# Designing a minibinder for SoxY

The target is the sulfur oxidation protein SoxY from Methylocystaceae.

Target sequence: MTAVSRRSALGIGAGALALVTVKPAAAQFVRKDGAATLEAIRAFTGGKEAAPGKIVMDIPPLVENGNSAPLKLDVPGLGDGVFVRRIGVFNEKNPLPETVTLHLGPRTAPRVQTRIRLADSQTITAIAELSDGTFHSATADVIVTLAACVEG

Starting binder, 68 residues: GEYIVLEDVNPEDEEEIEEYAEEYIDDYEYDEDKRSIKLIFEDEDGEKHTIEIKIGPNIALPLEIEVL

Predicted starting complex, target first:
Amino acid sequence: MTAVSRRSALGIGAGALALVTVKPAAAQFVRKDGAATLEAIRAFTGGKEAAPGKIVMDIPPLVENGNSAPLKLDVPGLGDGVFVRRIGVFNEKNPLPETVTLHLGPRTAPRVQTRIRLADSQTITAIAELSDGTFHSATADVIVTLAACVEG
Amino acid sequence: GEYIVLEDVNPEDEEEIEEYAEEYIDDYEYDEDKRSIKLIFEDEDGEKHTIEIKIGPNIALPLEIEVL
């Protein structure tokens, strides 16, 4: 069971619920090309281009433990009446290309801190959809010394 | 601002879980089929807002989102 709080709080038991995603025997498979990632991005944007800028992604360029890499996201400087509708984060090498998807609203600041799992050194792409229907992107190249055990 | 935090908890401490959920989030829904969680909170004007997060194998908690 996972609990949620507004500050520094008990998390939701995502670990217990995440075990529902059964790991097949080849689940630790590192993907060799980015085709699935590009497809996931295209599905997220509906085929629209995501111009570089506006979204800021902070992830260390060198990660020693790929099971828990820190990730910060921000979309600063939005004009009045514009808010972030969705943020998607995509990886190149994990068995599943979607790292996280957030559906936000006008009263949620687009500032997110989390930890992600990285199956190998790779480029991470973050895409924000703004309320005006536009898409914006940032990328980060990350080198990982201890790869995560990530289920597909 | 304030942060909404998703974190793993000890499932044997149900009183602690209920206390934190009651203090910070107006309501939440977990959809096992979609592997997503909705967080519902009310702002100072009495309007309800929803954050939806797809929880998958690529996220290691905690996850924190700032509220305006």

Every structure and every effect on binding described here is predicted by computation rather than measured.

## The binder's strands and their surroundings

Each variant is compared with the template, the best design so far, which at first is the starting binder. In its strand 4, E52 and K54 make backbone hydrogen bonds with target H103 and T101, and E52 also rests against H103. Is a variant with E52L and K54H predicted to gain or lose affinity?

It is predicted to lose affinity, and cannot be placed reliably on the target. Backbone bonds need no particular side chain, so the cause may be the lost glutamate beside H103, or a less stable strand.

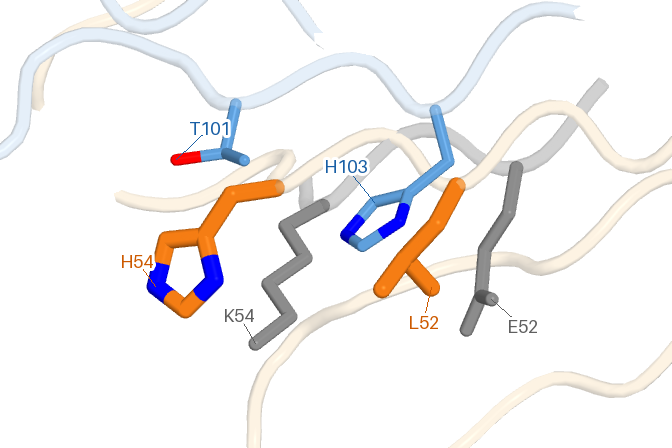
E52L and K54H beside target T101 and H103, with old side chains in gray, new ones in orange and target residues in blue. Only one of the repeated predictions is pictured each time, with dashes for its possible hydrogen bonds; the description keeps to bonds found in a majority of the models.

Binder Y24, in helix 1, touches target R6 and R7. Loop residue A60 pairs its backbone with target R115 and contacts R117, while I65, in strand 5, lies against target V112. Would Y24F, A60Y and I65Q be expected to raise or lower binding?

Lower it, most likely. No dependable complex emerges. Tyrosine may be too bulky at 60, or glutamine too polar beside V112.

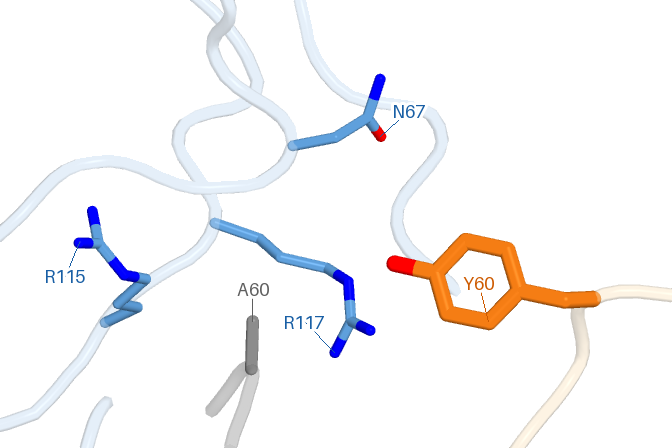
A60Y near target N67, R115 and R117, with the variant laid onto the earlier design's pose.

Binder V9, in a loop, grazes target L10 and G11, I17 in helix 1 has no regular partner, and H49 in strand 4 leans on target R107. Would V9L, I17V and H49K change the modelled binding?

Yes, the variant is modelled to bind more weakly, and its position is uncertain. Repulsion between the new lysine and target R107 is a plausible cause, though it is not tested alone.

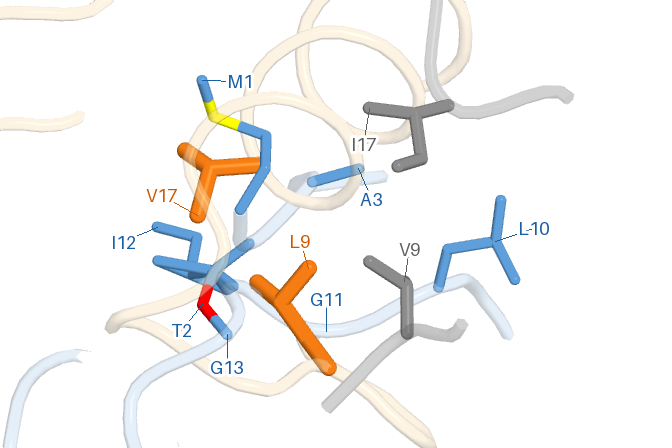
I17V and V9L, with the variant laid onto the earlier design's pose and target M1 to A3 and L10 to G13 drawn.

Binder F41, in strand 3, brushes target T108, while Y28 in strand 2 and L61 in a loop have no lasting contact. Do Y28F, F41I and L61Y tend to improve or spoil predicted binding?

They seem to do neither, so the template stays. The binder moves, bringing F28 against target R6 and E64 into a further hydrogen bond with target Q113, while D45 loses its salt bridge to target R107. Such gains and losses may cancel.

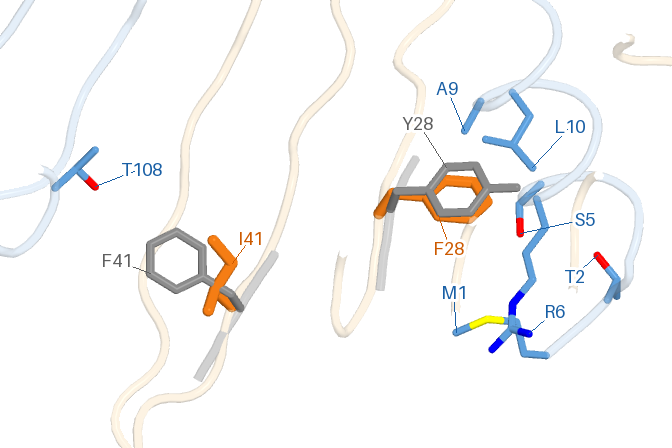
Y28F and F41I, with target residues including R6, A9, L10 and T108.

Binder E7 skims target L10, and neither loop residue E32 nor L39 in strand 3 holds onto the target. With E7N, E32R and L39E, does predicted affinity rise or fall?

It stays about the same, and the substitutions are dropped. None of the new residues engages the target, which may explain the indifference, although a shift costs binder P57 and A60 contacts with target R117.

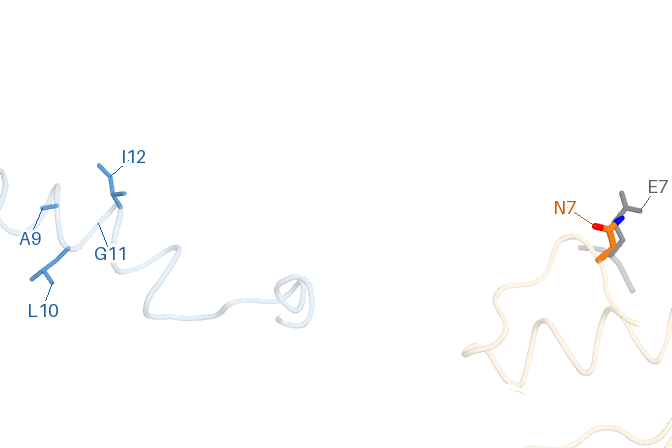
E7N near target A9, L10, G11 and I12.

## The loop between binder strands 4 and 5

Binder N58 hydrogen-bonds to target N94 and the backbones of L96, E98 and R117. A60 sits against target R115 and R117, H49 meets target R107, and V67 in strand 5 just reaches target R107 and A109. Would H49E, N58D, A60V and V67I be expected to raise or lower binding?

Raise it, most likely, and this variant becomes the template. E49 hydrogen-bonds to the backbone of target G105 and R107. D58 gives up the bonds to target L96 and E98 but keeps N94 and settles against R117. V60 reaches target I116 and adds a backbone bond to T114, while I67 stays marginal. Acids beside arginines and a larger nonpolar group at 60 could all help, but their shares cannot be separated.

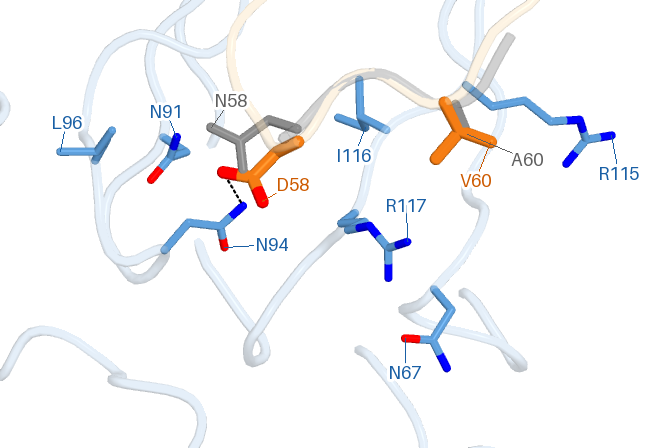
N58D and A60V among target residues including N94, L96, R115, I116 and R117.

Binder Y24 now only brushes target R6, and I59 rests on target T99 and V100. Would Y24N and I59L leave the binder binding any differently in the model?

Yes, more strongly, and both are carried forward. L59 lies between target V100 and T114, where leucine's branching may fit better. N24 makes only glancing contacts, but binder E32 gains a salt bridge to target K23, so the benefit may not come from 59 alone.

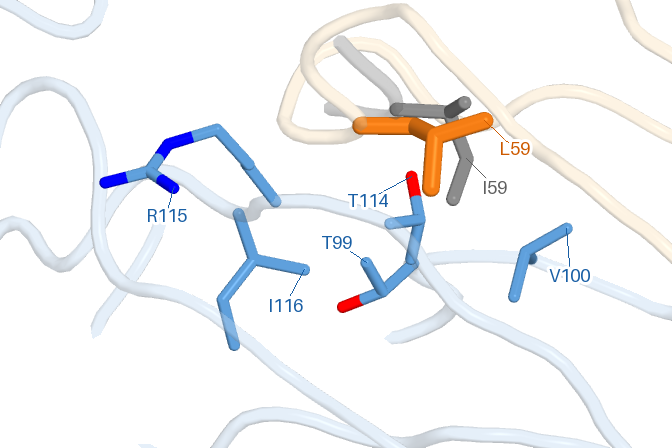
I59L beside target T99, V100, T114, R115 and I116.

Binder Y3, in strand 1, pairs with the backbone of target R7 and touches A9. Loop residue I25 touches target A16, and I65 lies on target L104 and V112. Do Y3A, I25V and I65M tend to improve or spoil predicted binding?

They tend to improve it, giving a new template. A3 and V25 let go of the target's N-terminal stretch, and M65 keeps the same nonpolar partners. As the binder resettles, E49 gains a salt bridge to target R107 and a bond to the T108 backbone. Flexible methionine may allow a better fit, and the N-terminal contacts appear dispensable.

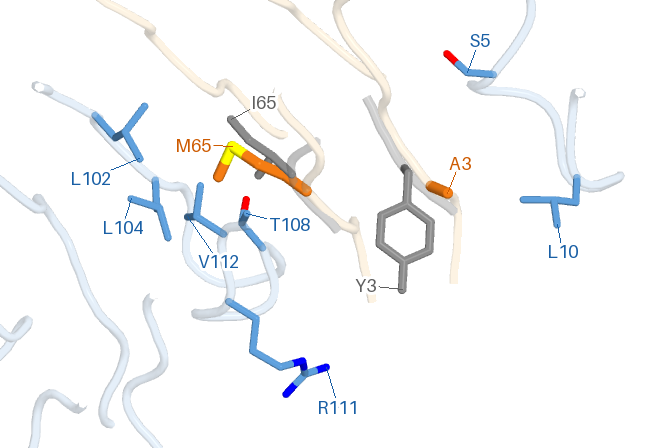
I65M and Y3A, with target residues including S5, L10, L104 and V112.

Binder K54 pairs with the backbone of target T101, and V60 contacts target R115, I116 and R117. Is a variant with K54L and V60L predicted to gain or lose affinity?

Neither gain nor loss is predicted, and the template is unchanged. The backbone bonds survive, L54 leans on target T101, and L60 extends to target S68. Both positions seem to accept leucine, but extra contact need not bring a benefit.

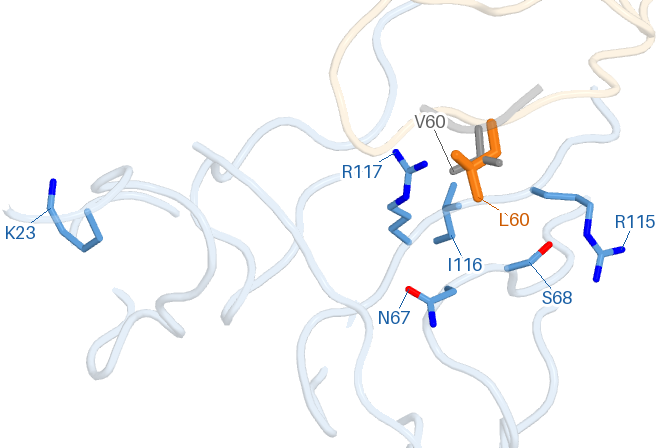
V60L near target residues including S68, R115, I116 and R117.

## Side chains along the strands and loop

Binder E52 lies against target H103, and L63 in strand 5 covers target V112 and T114. Would E52K and L63K be expected to raise or lower binding?

Lower it, and by a large margin. The model finds no trustworthy arrangement. Lysine at 63 would put a charge against a largely nonpolar patch, and this is also the second setback involving replacement of E52. Either could be responsible.

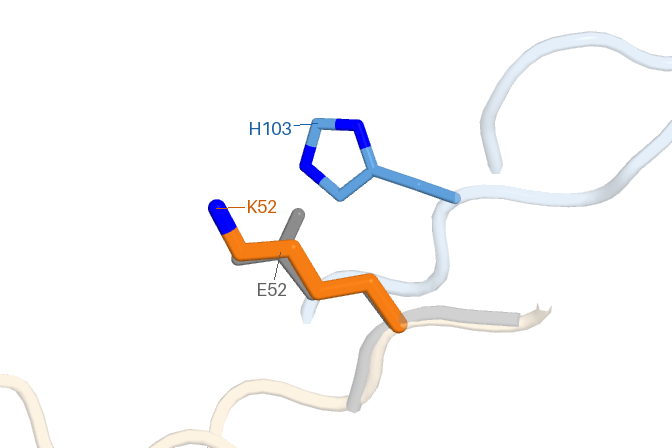
E52K beside target H103.

Binder T50 pairs its backbone with target G105, while E7 and the strand 4 residue I55 make no consistent contact. Would E7D, T50I and I55F alter the predicted binding?

Yes, they are predicted to strengthen it, and all join the template. I50 keeps the backbone bond, D7 and F55 remain unengaged, and a shift brings binder L59 against target V100. These contacts do little to explain the gain; the substitutions might instead steady the binder's strand 4.

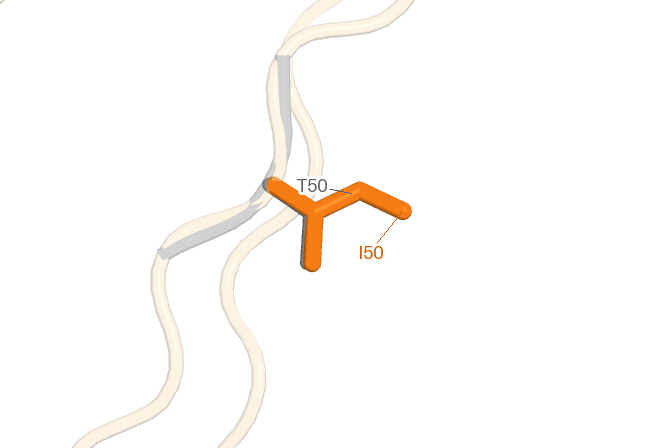
T50I, with the old binder laid onto the new pose and no target residue close enough to draw.

Binder D58 hydrogen-bonds to target N94 and pairs with the R117 backbone, and M65 rests on target L104 and V112. Do D58E and M65R tend to improve or spoil predicted binding?

They spoil it badly in the model, and the binder docks differently. E58 only grazes target R117, and R65 has no stable partner. Glutamate may be too long for the bond to N94, and arginine's charge probably suits the nonpolar patch poorly.

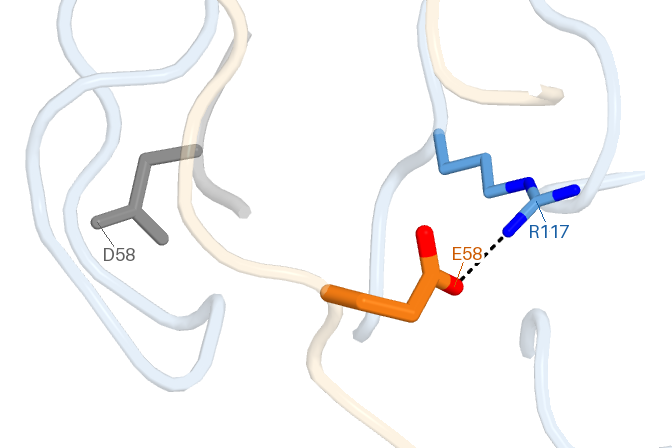
D58E near target R117, with the old binder laid onto the new pose.

## Binder helix 1 and outlying positions

Binder E14 in helix 1 and the loop residues E32 and D33 have no sustained contact with the target. With E14Y, E32R and D33H, is affinity predicted to rise or fall?

It is predicted to fall, though the new residues also stay clear of the target, so contacts offer no explanation. Removing three acids could weaken attraction to an arginine-rich surface, although E32R appeared earlier in a neutral variant.

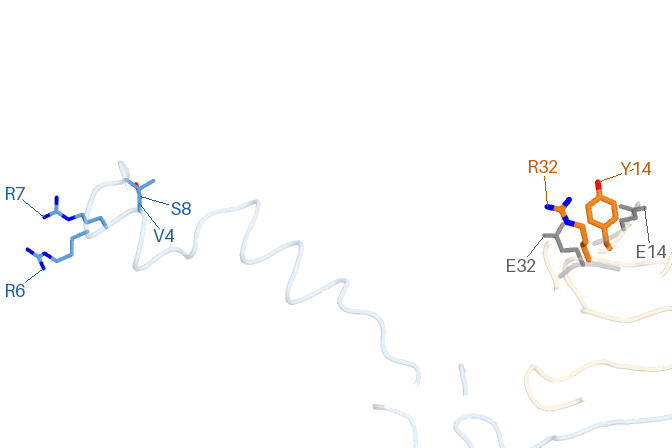
E14Y and E32R, with target V4, R6, R7 and S8.

Binder I17 has no regular target partner, and K48 in strand 4 just reaches target R107. Would I17V and K48E be expected to raise or lower binding?

Raise it, most likely, and the template takes both. Neither new residue holds a contact, but exchanging a positive charge for a negative one near R107 may help at a distance. I17V also appeared in a weaker variant, a reminder that a group's outcome need not apply to each member.

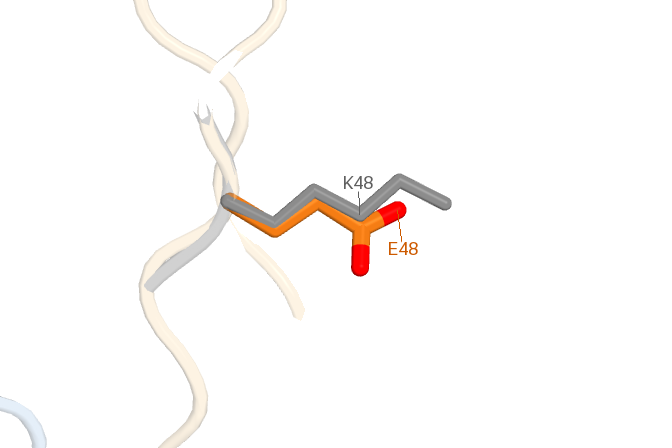
K48E, with no target residue close enough to draw.

## Around target R107, V100 and L104

Binder E49 forms a salt bridge with target R107 and hydrogen bonds along the R107–T108 loop, while L59 sits between target V100 and T114. Would E49F and L59F change the modelled binding?

Yes, the variant is modelled to bind far more weakly. F49 still touches target R107 but has none of the polar bonds, and binder I50 loses its pairing with target G105. F59 keeps leucine's partners. Losing the carboxylate is the likelier cause, though the ring at 59 may contribute.

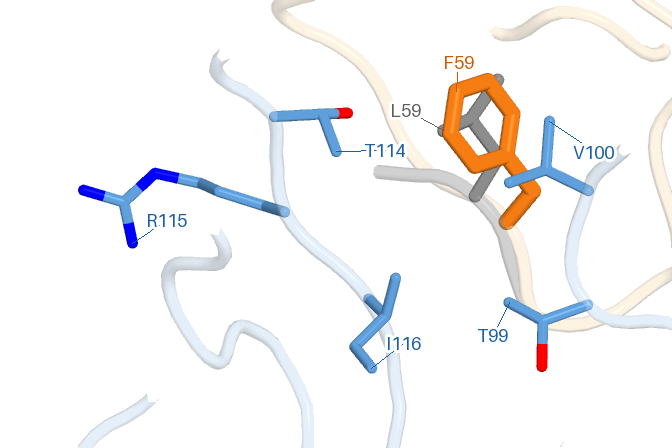
L59F among target T99, V100, T114, R115 and I116.

Binder D8, in a loop, has no persistent contact, and M65 touches target L104 and V112. Do D8N and M65I tend to improve or spoil predicted binding?

They tend to spoil it. N8 stays unengaged, while I65 keeps target V112 but trades L104 for L102. This fits a preference for methionine, which arrived in an improved variant, although D8N also removes a negative charge.

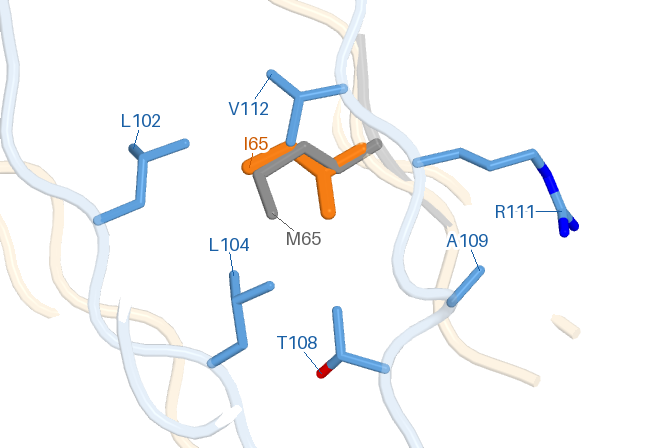
M65I near target residues including L102, L104, T108 and V112.

Binder I51, in strand 4, rests against target T108, and L59 contacts target V100 and T114. Is a variant with I51H and L59G predicted to gain or lose affinity?

A large loss is predicted, with no reliable placement on the target. Glycine removes the side chain at 59 and probably loosens the loop, while histidine brings polarity to a nonpolar position. Either may disrupt the fit.

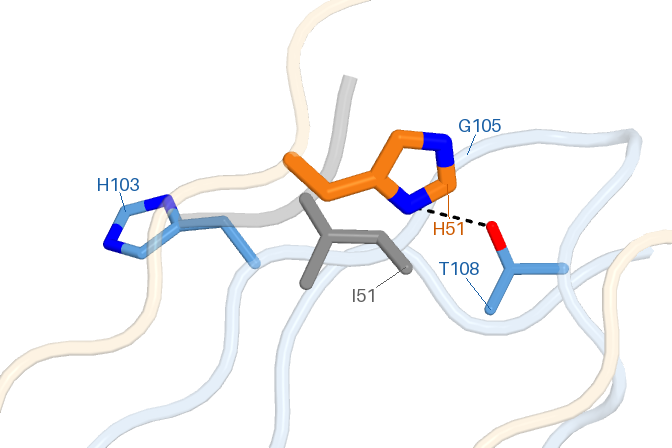
I51H beside target H103, G105 and T108.

## What the predictions favor against SoxY

The best design is the template that took I17V and K48E. It is predicted to bind far better than the starting binder, with a confidently modelled interface.

Final binder: GEAIVLDDVNPEDEEEVEEYAEENVDDYEYDEDKRSIKLIFEDEDGEEEIIEIKFGPDLVLPLEMEIL

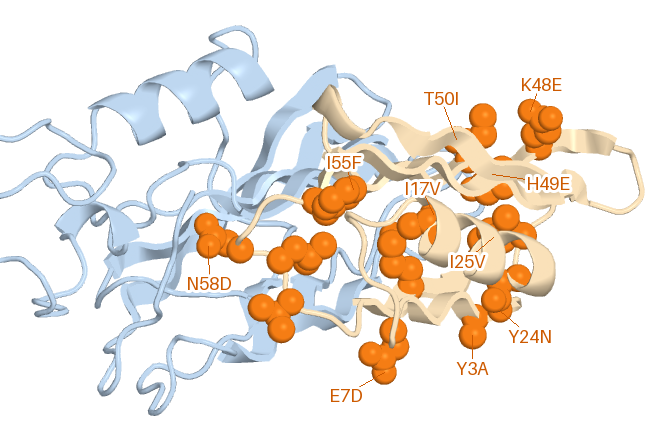
The whole final complex, with the target in pale blue, the binder in pale orange and side chains that differ from the start as orange spheres.

The predictions favor a binder that pairs its backbone with two stretches of the target. Binder positions 50, 52 and 54 follow target G105, H103 and T101, while positions 58 to 68 run along target R117 back to R107. Contacts with the target's N-terminal stretch appear unnecessary.

The side-chain preferences are inferences, since substitutions always come in groups. Nonpolar residues suit binder I51 against target T108, I53 against L102, L59 between V100 and T114, L63 against T114, and M65 against L104 and V112. Valine or leucine serves at binder position 60, beside target I116.

Acidic residues are favored at binder position 49, beside target R107, at 52, beside H103, and at 58, where a short aspartate reaches N94 and R117. Binder E66 also forms a salt bridge with target R111, and glutamate at 48 may help from farther away.

The predictions argue against lysine or phenylalanine at binder position 49, charged or polar replacements at 51, 63 and 65, a longer acid at 58, glycine at 59, aromatic rings at 59 or 60, and stripping away the binder's negative charge.